User: What chemical problem does this site on a fabid glutathione S-transferase pose for a 64-residue minibinder?

Target: MRNIVTAKDEEARKAMIDQVGEGLALLEGAFSKCSKGKGFFGGDQIGYLDIAFGSYLGWLRALEKMNGVKLMDETKTPGLLKWADSFSSHPAVKDVFPETDKLVEFAKVLAKFKATLPTYQKS

Starting binder: MSAMEKWEKEIFEKYPKHILVYGAFFQALYAIVLPADDPDKFFEENYDEFEKLFKEFQKIFFGN

In silico complex, binder last:
Amino acid sequence: MRNIVTAKDEEARKAMIDQVGEGLALLEGAFSKCSKGKGFFGGDQIGYLDIAFGSYLGWLRALEKMNGVKLMDETKTPGLLKWADSFSSHPAVKDVFPETDKLVEFAKVLAKFKATLPTYQKS
Amino acid sequence: MSAMEKWEKEIFEKYPKHILVYGAFFQALYAIVLPADDPDKFFEENYDEFEKLFKEFQKIFFGN
Repeated sequence: MRNIVTAKDEEARKAMIDQVGEGLALLEGAFSKCSKGKGFFGGDQIGYLDIAFGSYLGWLRALEKMNGVKLMDETKTPGLLKWADSFSSHPAVKDVFPETDKLVEFAKVLAKFKATLPTYQKS
Repeated sequence: MSAMEKWEKEIFEKYPKHILVYGAFFQALYAIVLPADDPDKFFEENYDEFEKLFKEFQKIFFGN
């Protein structure tokens, strides 16, 4: 019984990680086109797309830590890997960027909260 | 504008220096709410629970 539940949880986790990885591959292509060889989606400076995708970067790093995986890596997403460092370390961002360990802590609260909600489908 | 989007705007206006932090909260909230058959109704019916979740988030990031 427990092994069956564990296998379903593991399959769902792996599917989610794979889906995120596929999205990042598409985003890597967009970065290559938009950055024009520069450090940001906006080129030399932070632009609108950098803010939009930068808001998700905290969760990407939290997801990597919680699951022991690399979602952004030198092989598949070399541009995004460099972008993540440039964005999160930028003087306008670094002091207000959400800390990875705190997002991991919140993810535990969030999982417990989601277990208490009614199902969304067919309601 | 949905009630959830109005709440997000109110929070960003109240805490403009922490938009990236609070943006992370609302991204998690959207992931919960948007899959519902009627996201606006689901959010409104469970607002008190989402507000409790928001307070837990604030405790983690900004203390007691």

Model: The site is largely helical, with aromatic and aliphatic side chains lying among charged groups and loops. A binder has to cover the greasy parts without stranding polar atoms away from water. The structures here are modeled, so every effect on binding is a prediction, not a measurement. Each step compares one swap in the binder with the baseline, the best design so far.

User: The binder's F42 rests against target L117 and Y120. True or false: F to Y at position 42 weakens binding.

Model: False; predicted binding barely shifts, and F42 stays. Tyrosine keeps target Y120 and hydrogen-bonds to the backbone of P118, but leaves L117, while binder Q27 loses a hydrogen bond to the backbone of target S55. Gains and losses may cancel.

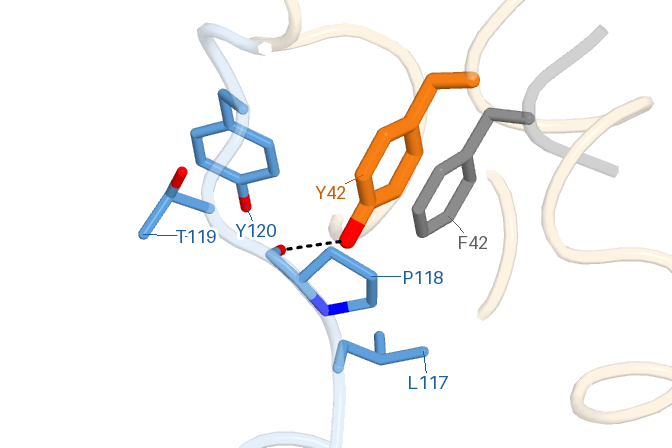
F to Y at position 42, with the old side chain gray, the new one orange, and target L117, P118 and Y120 blue. The close-ups each come from a single predicted structure, whose polar contacts are dashed; only those that persist from model to model count as bonds in the text.

User: Binder V21 touches target P98. Is binding impaired by V to Y at position 21?

Model: Not at all; it's predicted to be enhanced, and this becomes the baseline. Tyrosine spreads across target V96, F97 and P98 and hydrogen-bonds to the F97 backbone. Its broad ring probably covers loop surface that valine cannot reach.

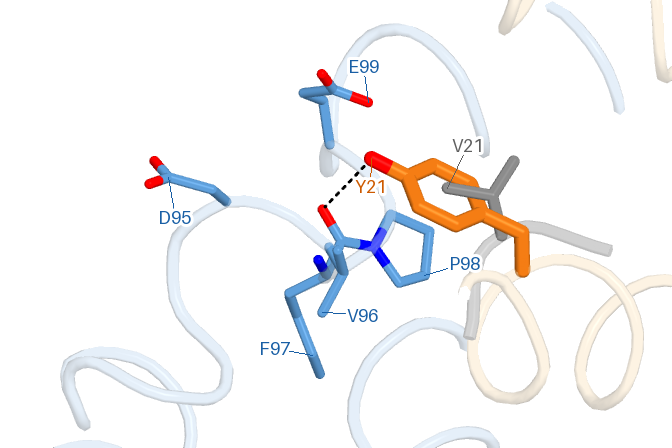
V to Y at position 21, beside target V96, F97 and P98.

User: With Y21 lying on that target loop, how does Y to E at position 21 stack up against the baseline?

Model: Far behind it in predicted binding, so Y21 stays. Glutamate touches target V96 and P98 but loses both the packing and the hydrogen bond at F97. Pressing a charge against this nonpolar patch likely adds to the cost.

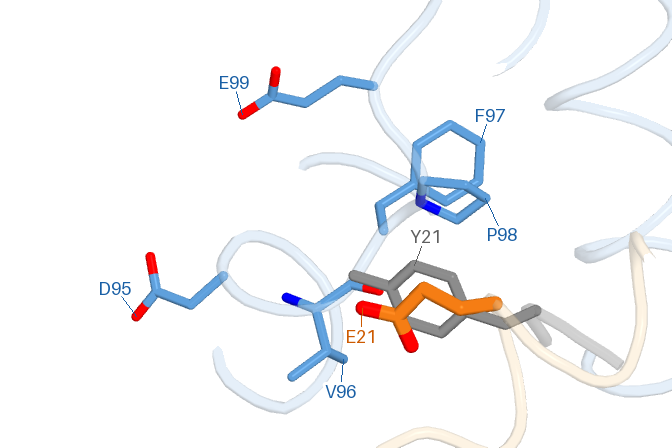
Y to E at position 21, with target D95 through E99.

User: Binder E45 has no lasting contact with the target. True or false: E to D at position 45 weakens binding.

Model: False; computed binding hardly moves, and E45 remains. Aspartate keeps the charge and makes no lasting contact either, so the interface presumably feels little difference.

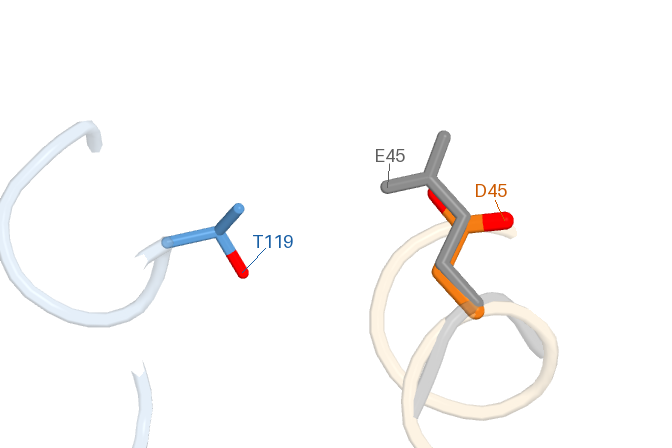
E to D at position 45, shown with target T119.

User: Binder F61 sits against target P98, K102 and L103. Is binding impaired by F to M at position 61?

Model: No, it's preserved in the prediction, though the swap isn't carried forward. Methionine gives up target P98 but retains K102 and L103, and its backbone hydrogen-bonds to K102. A long, flexible nonpolar chain seems able to stand in for the ring.

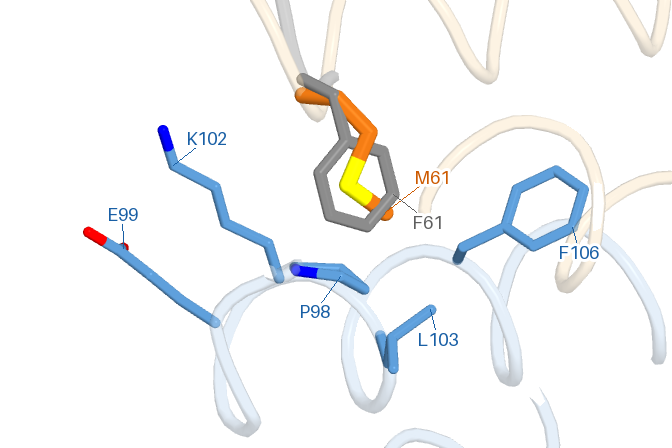
F to M at position 61, near target P98, K102 and L103.

User: Binder Y21 still spans target V96, F97 and P98. How does Y to L at position 21 compare with the baseline?

Model: Its modeled binding falls behind, so tyrosine is kept. Leucine reaches only target P98, as valine does. Being nonpolar is apparently not enough without the ring's reach and flat face.

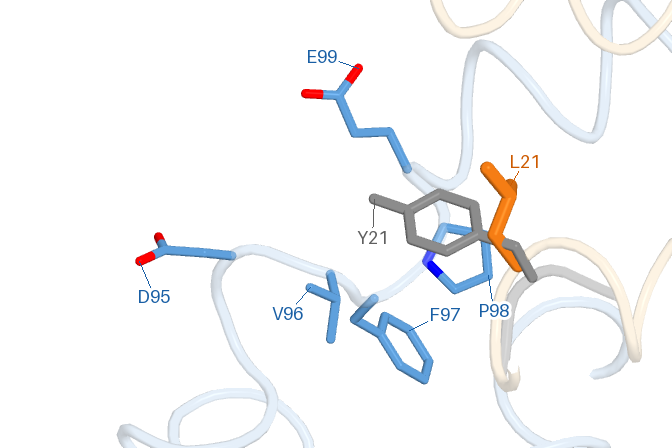
Y to L at position 21, alongside target V96, F97 and P98.

User: Binder L20 meets target G54, S55 and F87. True or false: L to M at position 20 weakens binding.

Model: True, it's predicted to become weaker, and the swap is dropped. Methionine keeps target S55 and F87 and trades G54 for V96 and F97, while binder Y21 loses its hydrogen bond to the loop. The unbranched chain may fit less snugly or cost more to hold still.

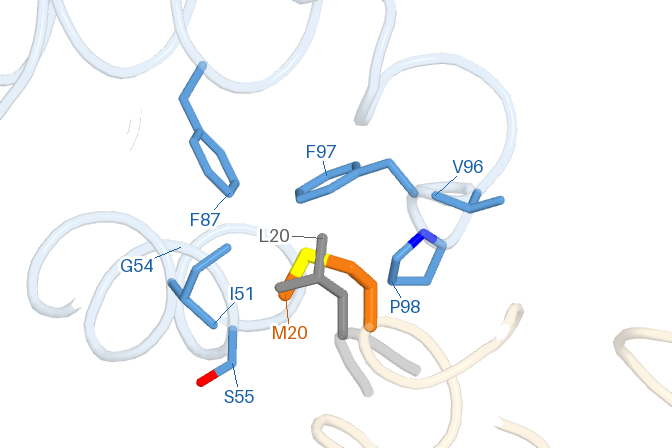
L to M at position 20, among target G54, S55, F87, V96 and F97.

User: Binder G23 only grazes target S55. Is binding impaired by G to A at position 23?

Model: No, it's expected to hold steady, and the baseline stands. Alanine also just brushes target S55. Binder Y21 loses its hydrogen bond to target F97 here too, which suggests that this bond is not tyrosine's main contribution.

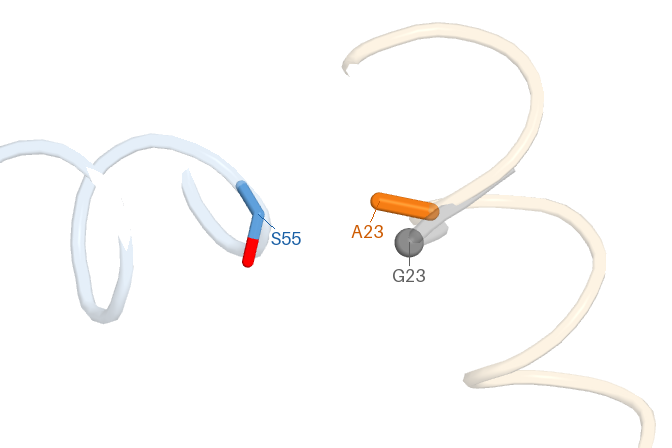
G to A at position 23, next to target S55.

User: Binder L53 lies across target F106, L110 and F113. Where does L to E at position 53 stand against the baseline?

Model: Roughly level in predicted binding, so L53 stays. Glutamate retains only target F113, and binder A28 loses touch with target L110. The contacts don't explain why this costs so little.

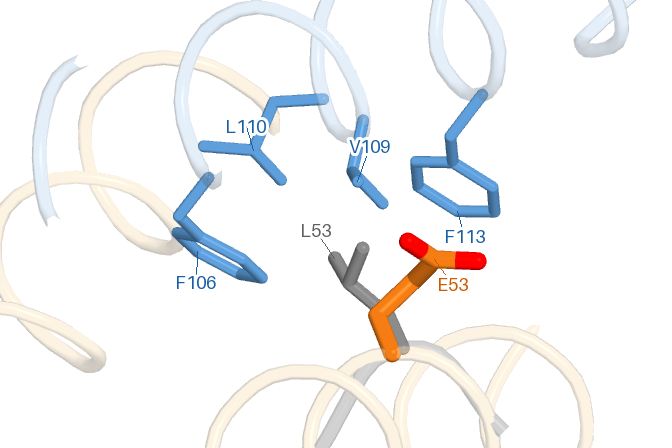
L to E at position 53, with target F106, L110 and F113.

User: Binder A28 tucks against target W59 and L110. True or false: A to S at position 28 weakens binding.

Model: True, modeled binding is weaker, and alanine remains. Serine keeps target L110 but loses W59. A hydroxyl prefers water or a hydrogen-bond partner, so it probably suits this greasy spot less well than a plain methyl.

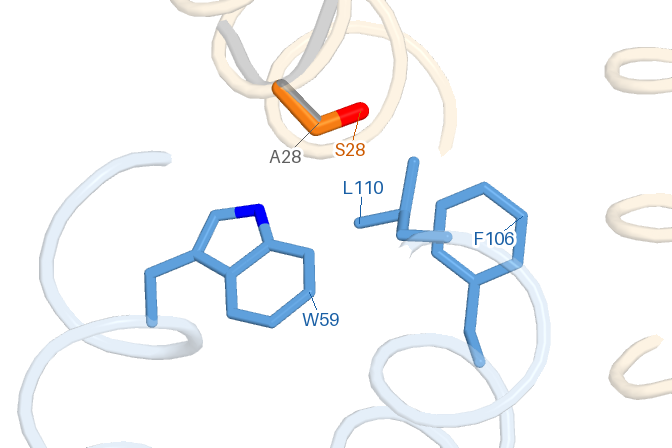
A to S at position 28, near target W59, F106 and L110.

User: Binder F42 still leans on target L117 and Y120. Is binding impaired by F to Q at position 42?

Model: No, it's predicted to be preserved, and the baseline is unchanged. Glutamine hydrogen-bonds to the backbones of target P118 and Y120 and lies against T119 and Y120. Binder D38 and K41 also reach target Y120. These contacts seem to make up for the missing ring.

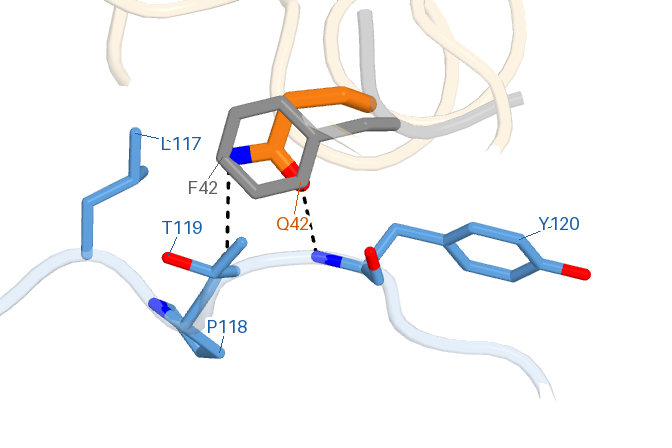
F to Q at position 42, beside target L117 through Y120.

User: Back at binder L53, on target F106, L110 and F113, how does L to T at position 53 stack up?

Model: About even with the baseline in computed binding, so it isn't adopted. Threonine touches only target F106, and binder A28 again parts from target L110. With glutamate also tolerated, leucine's broad contact appears to add little.

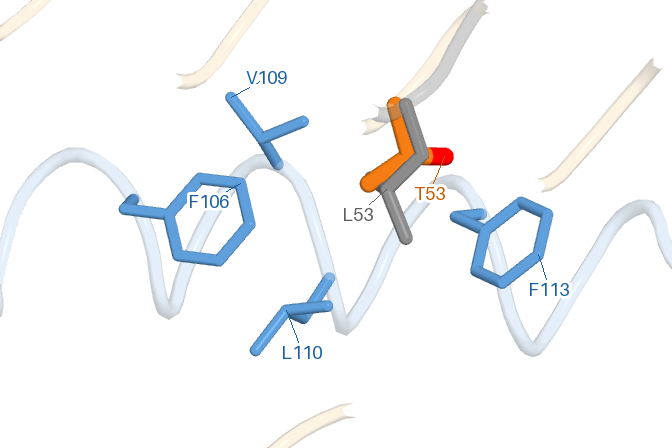
L to T at position 53, facing target F106, L110 and F113.

User: Binder F57 presses on target F106. True or false: F to W at position 57 weakens binding.

Model: True, the prediction is weaker binding, and F57 stays. Tryptophan adds target W59 and L103, and binder I32 gains target L110. However, binder A24 and A28 lose target W59 and L110, respectively. The larger ring may wedge the neighboring binder helix out of its close fit.

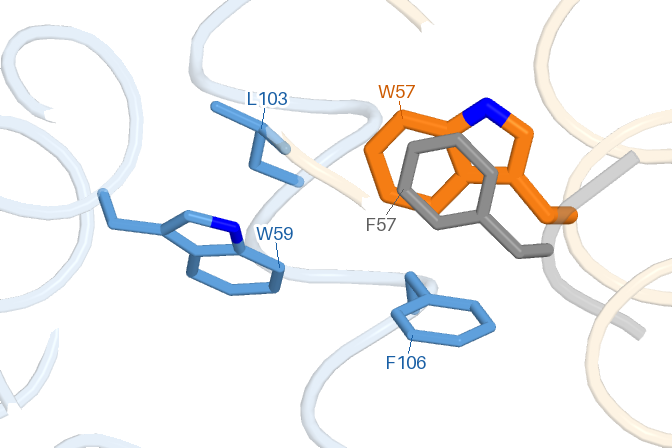
F to W at position 57, among target W59, L103 and F106.

User: Binder L20 still contacts target G54, S55 and F87. Is binding impaired by L to I at position 20?

Model: Not at all; predicted binding improves, and I20 joins Y21 in the baseline. Isoleucine touches target I51, S55, F87, F97 and P98. The backbones of binder I20 and A24 hydrogen-bond to target S55, binder I19 meets target I51, and binder Q27 bonds to the backbone of target A52. Branching next to the backbone, which leucine and methionine lack, may seat this helix better.

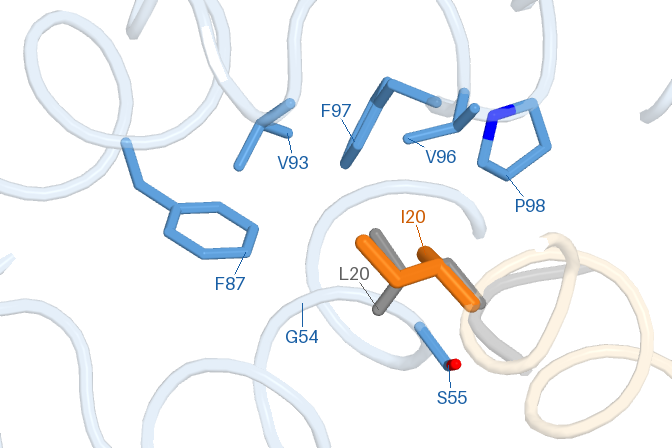
L to I at position 20, with target S55, F87, F97 and P98.

User: In this baseline, binder F42 touches target L117. How does F to S at position 42 measure up?

Model: It trails in predicted binding, so F42 is kept. Serine makes no lasting contact. Binder I32 and V33 gain contacts, but binder I19, Q27 and A28 lose some. Unlike tyrosine and glutamine on earlier baselines, serine is probably too short to reach the target's loop.

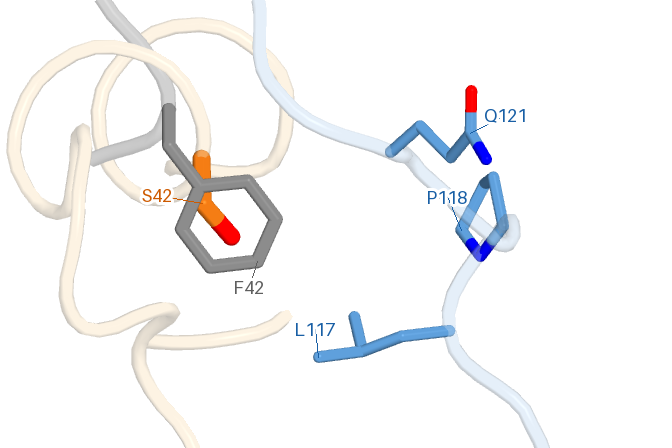
F to S at position 42, shown with target L117, P118 and Q121.

User: Binder F61 still covers target P98, K102 and L103. True or false: F to I at position 61 weakens binding.

Model: True, it's computed to be weaker, and F61 remains. Isoleucine merely skims target P98 and K102, although binder Y21 gains a hydrogen bond to the backbone of target D95. The shorter, branched chain likely lacks the reach of phenylalanine or methionine.

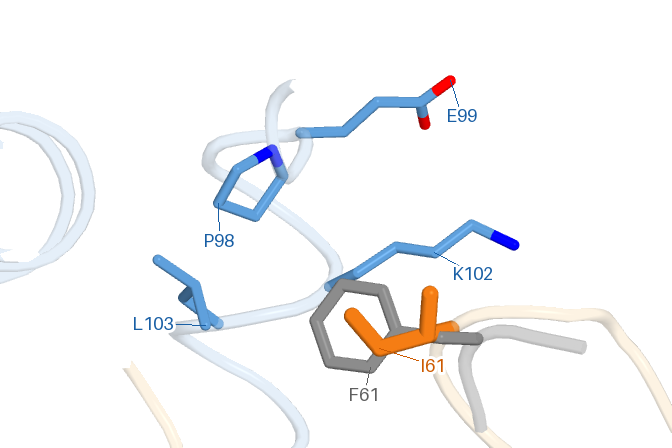
F to I at position 61, near target P98, K102 and L103.

User: Which design comes out best, and what does this target want?

Model: The best carries V to Y at position 21 and L to I at position 20. Its predicted binding is far better than the starting design's, and its interface is modeled with confidence.

Final binder: MSAMEKWEKEIFEKYPKHIIYYGAFFQALYAIVLPADDPDKFFEENYDEFEKLFKEFQKIFFGN

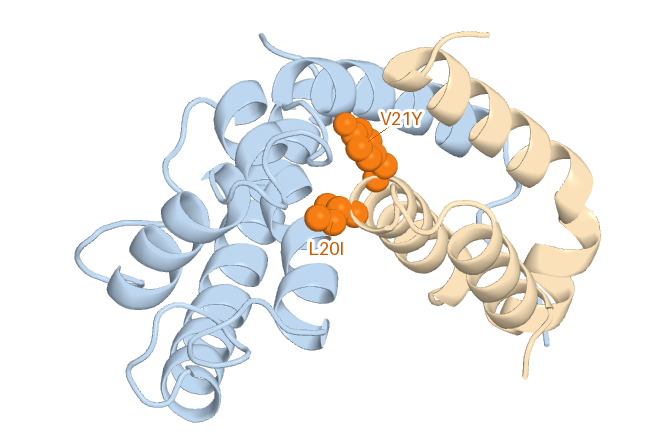
The final complex, with the target pale blue, the binder pale orange, and the changed side chains I20 and Y21 as orange spheres.

The predictions favor a close, mostly nonpolar fit along the binder's second helix. That means branched I20 against target I51, S55 and F87, aromatic Y21 across target V96 to P98, and small, nonpolar A28 by target L110. Binder A24 and Q27 add hydrogen bonds, though no swap tests them.

On the third helix, they favor phenylalanine over tryptophan at position 57, a far-reaching nonpolar chain such as F or M at 61, and a residue at 42 long enough to meet the target's loop, whether aromatic or polar. Positions 23, 45 and 53 tolerate the swaps tried.

Above all, the predictions disfavor glutamate at binder position 21. They also count against smaller aliphatic chains there, methionine at 20, a hydroxyl at 28, extra bulk at 57, and side chains that fall short at 42 or 61.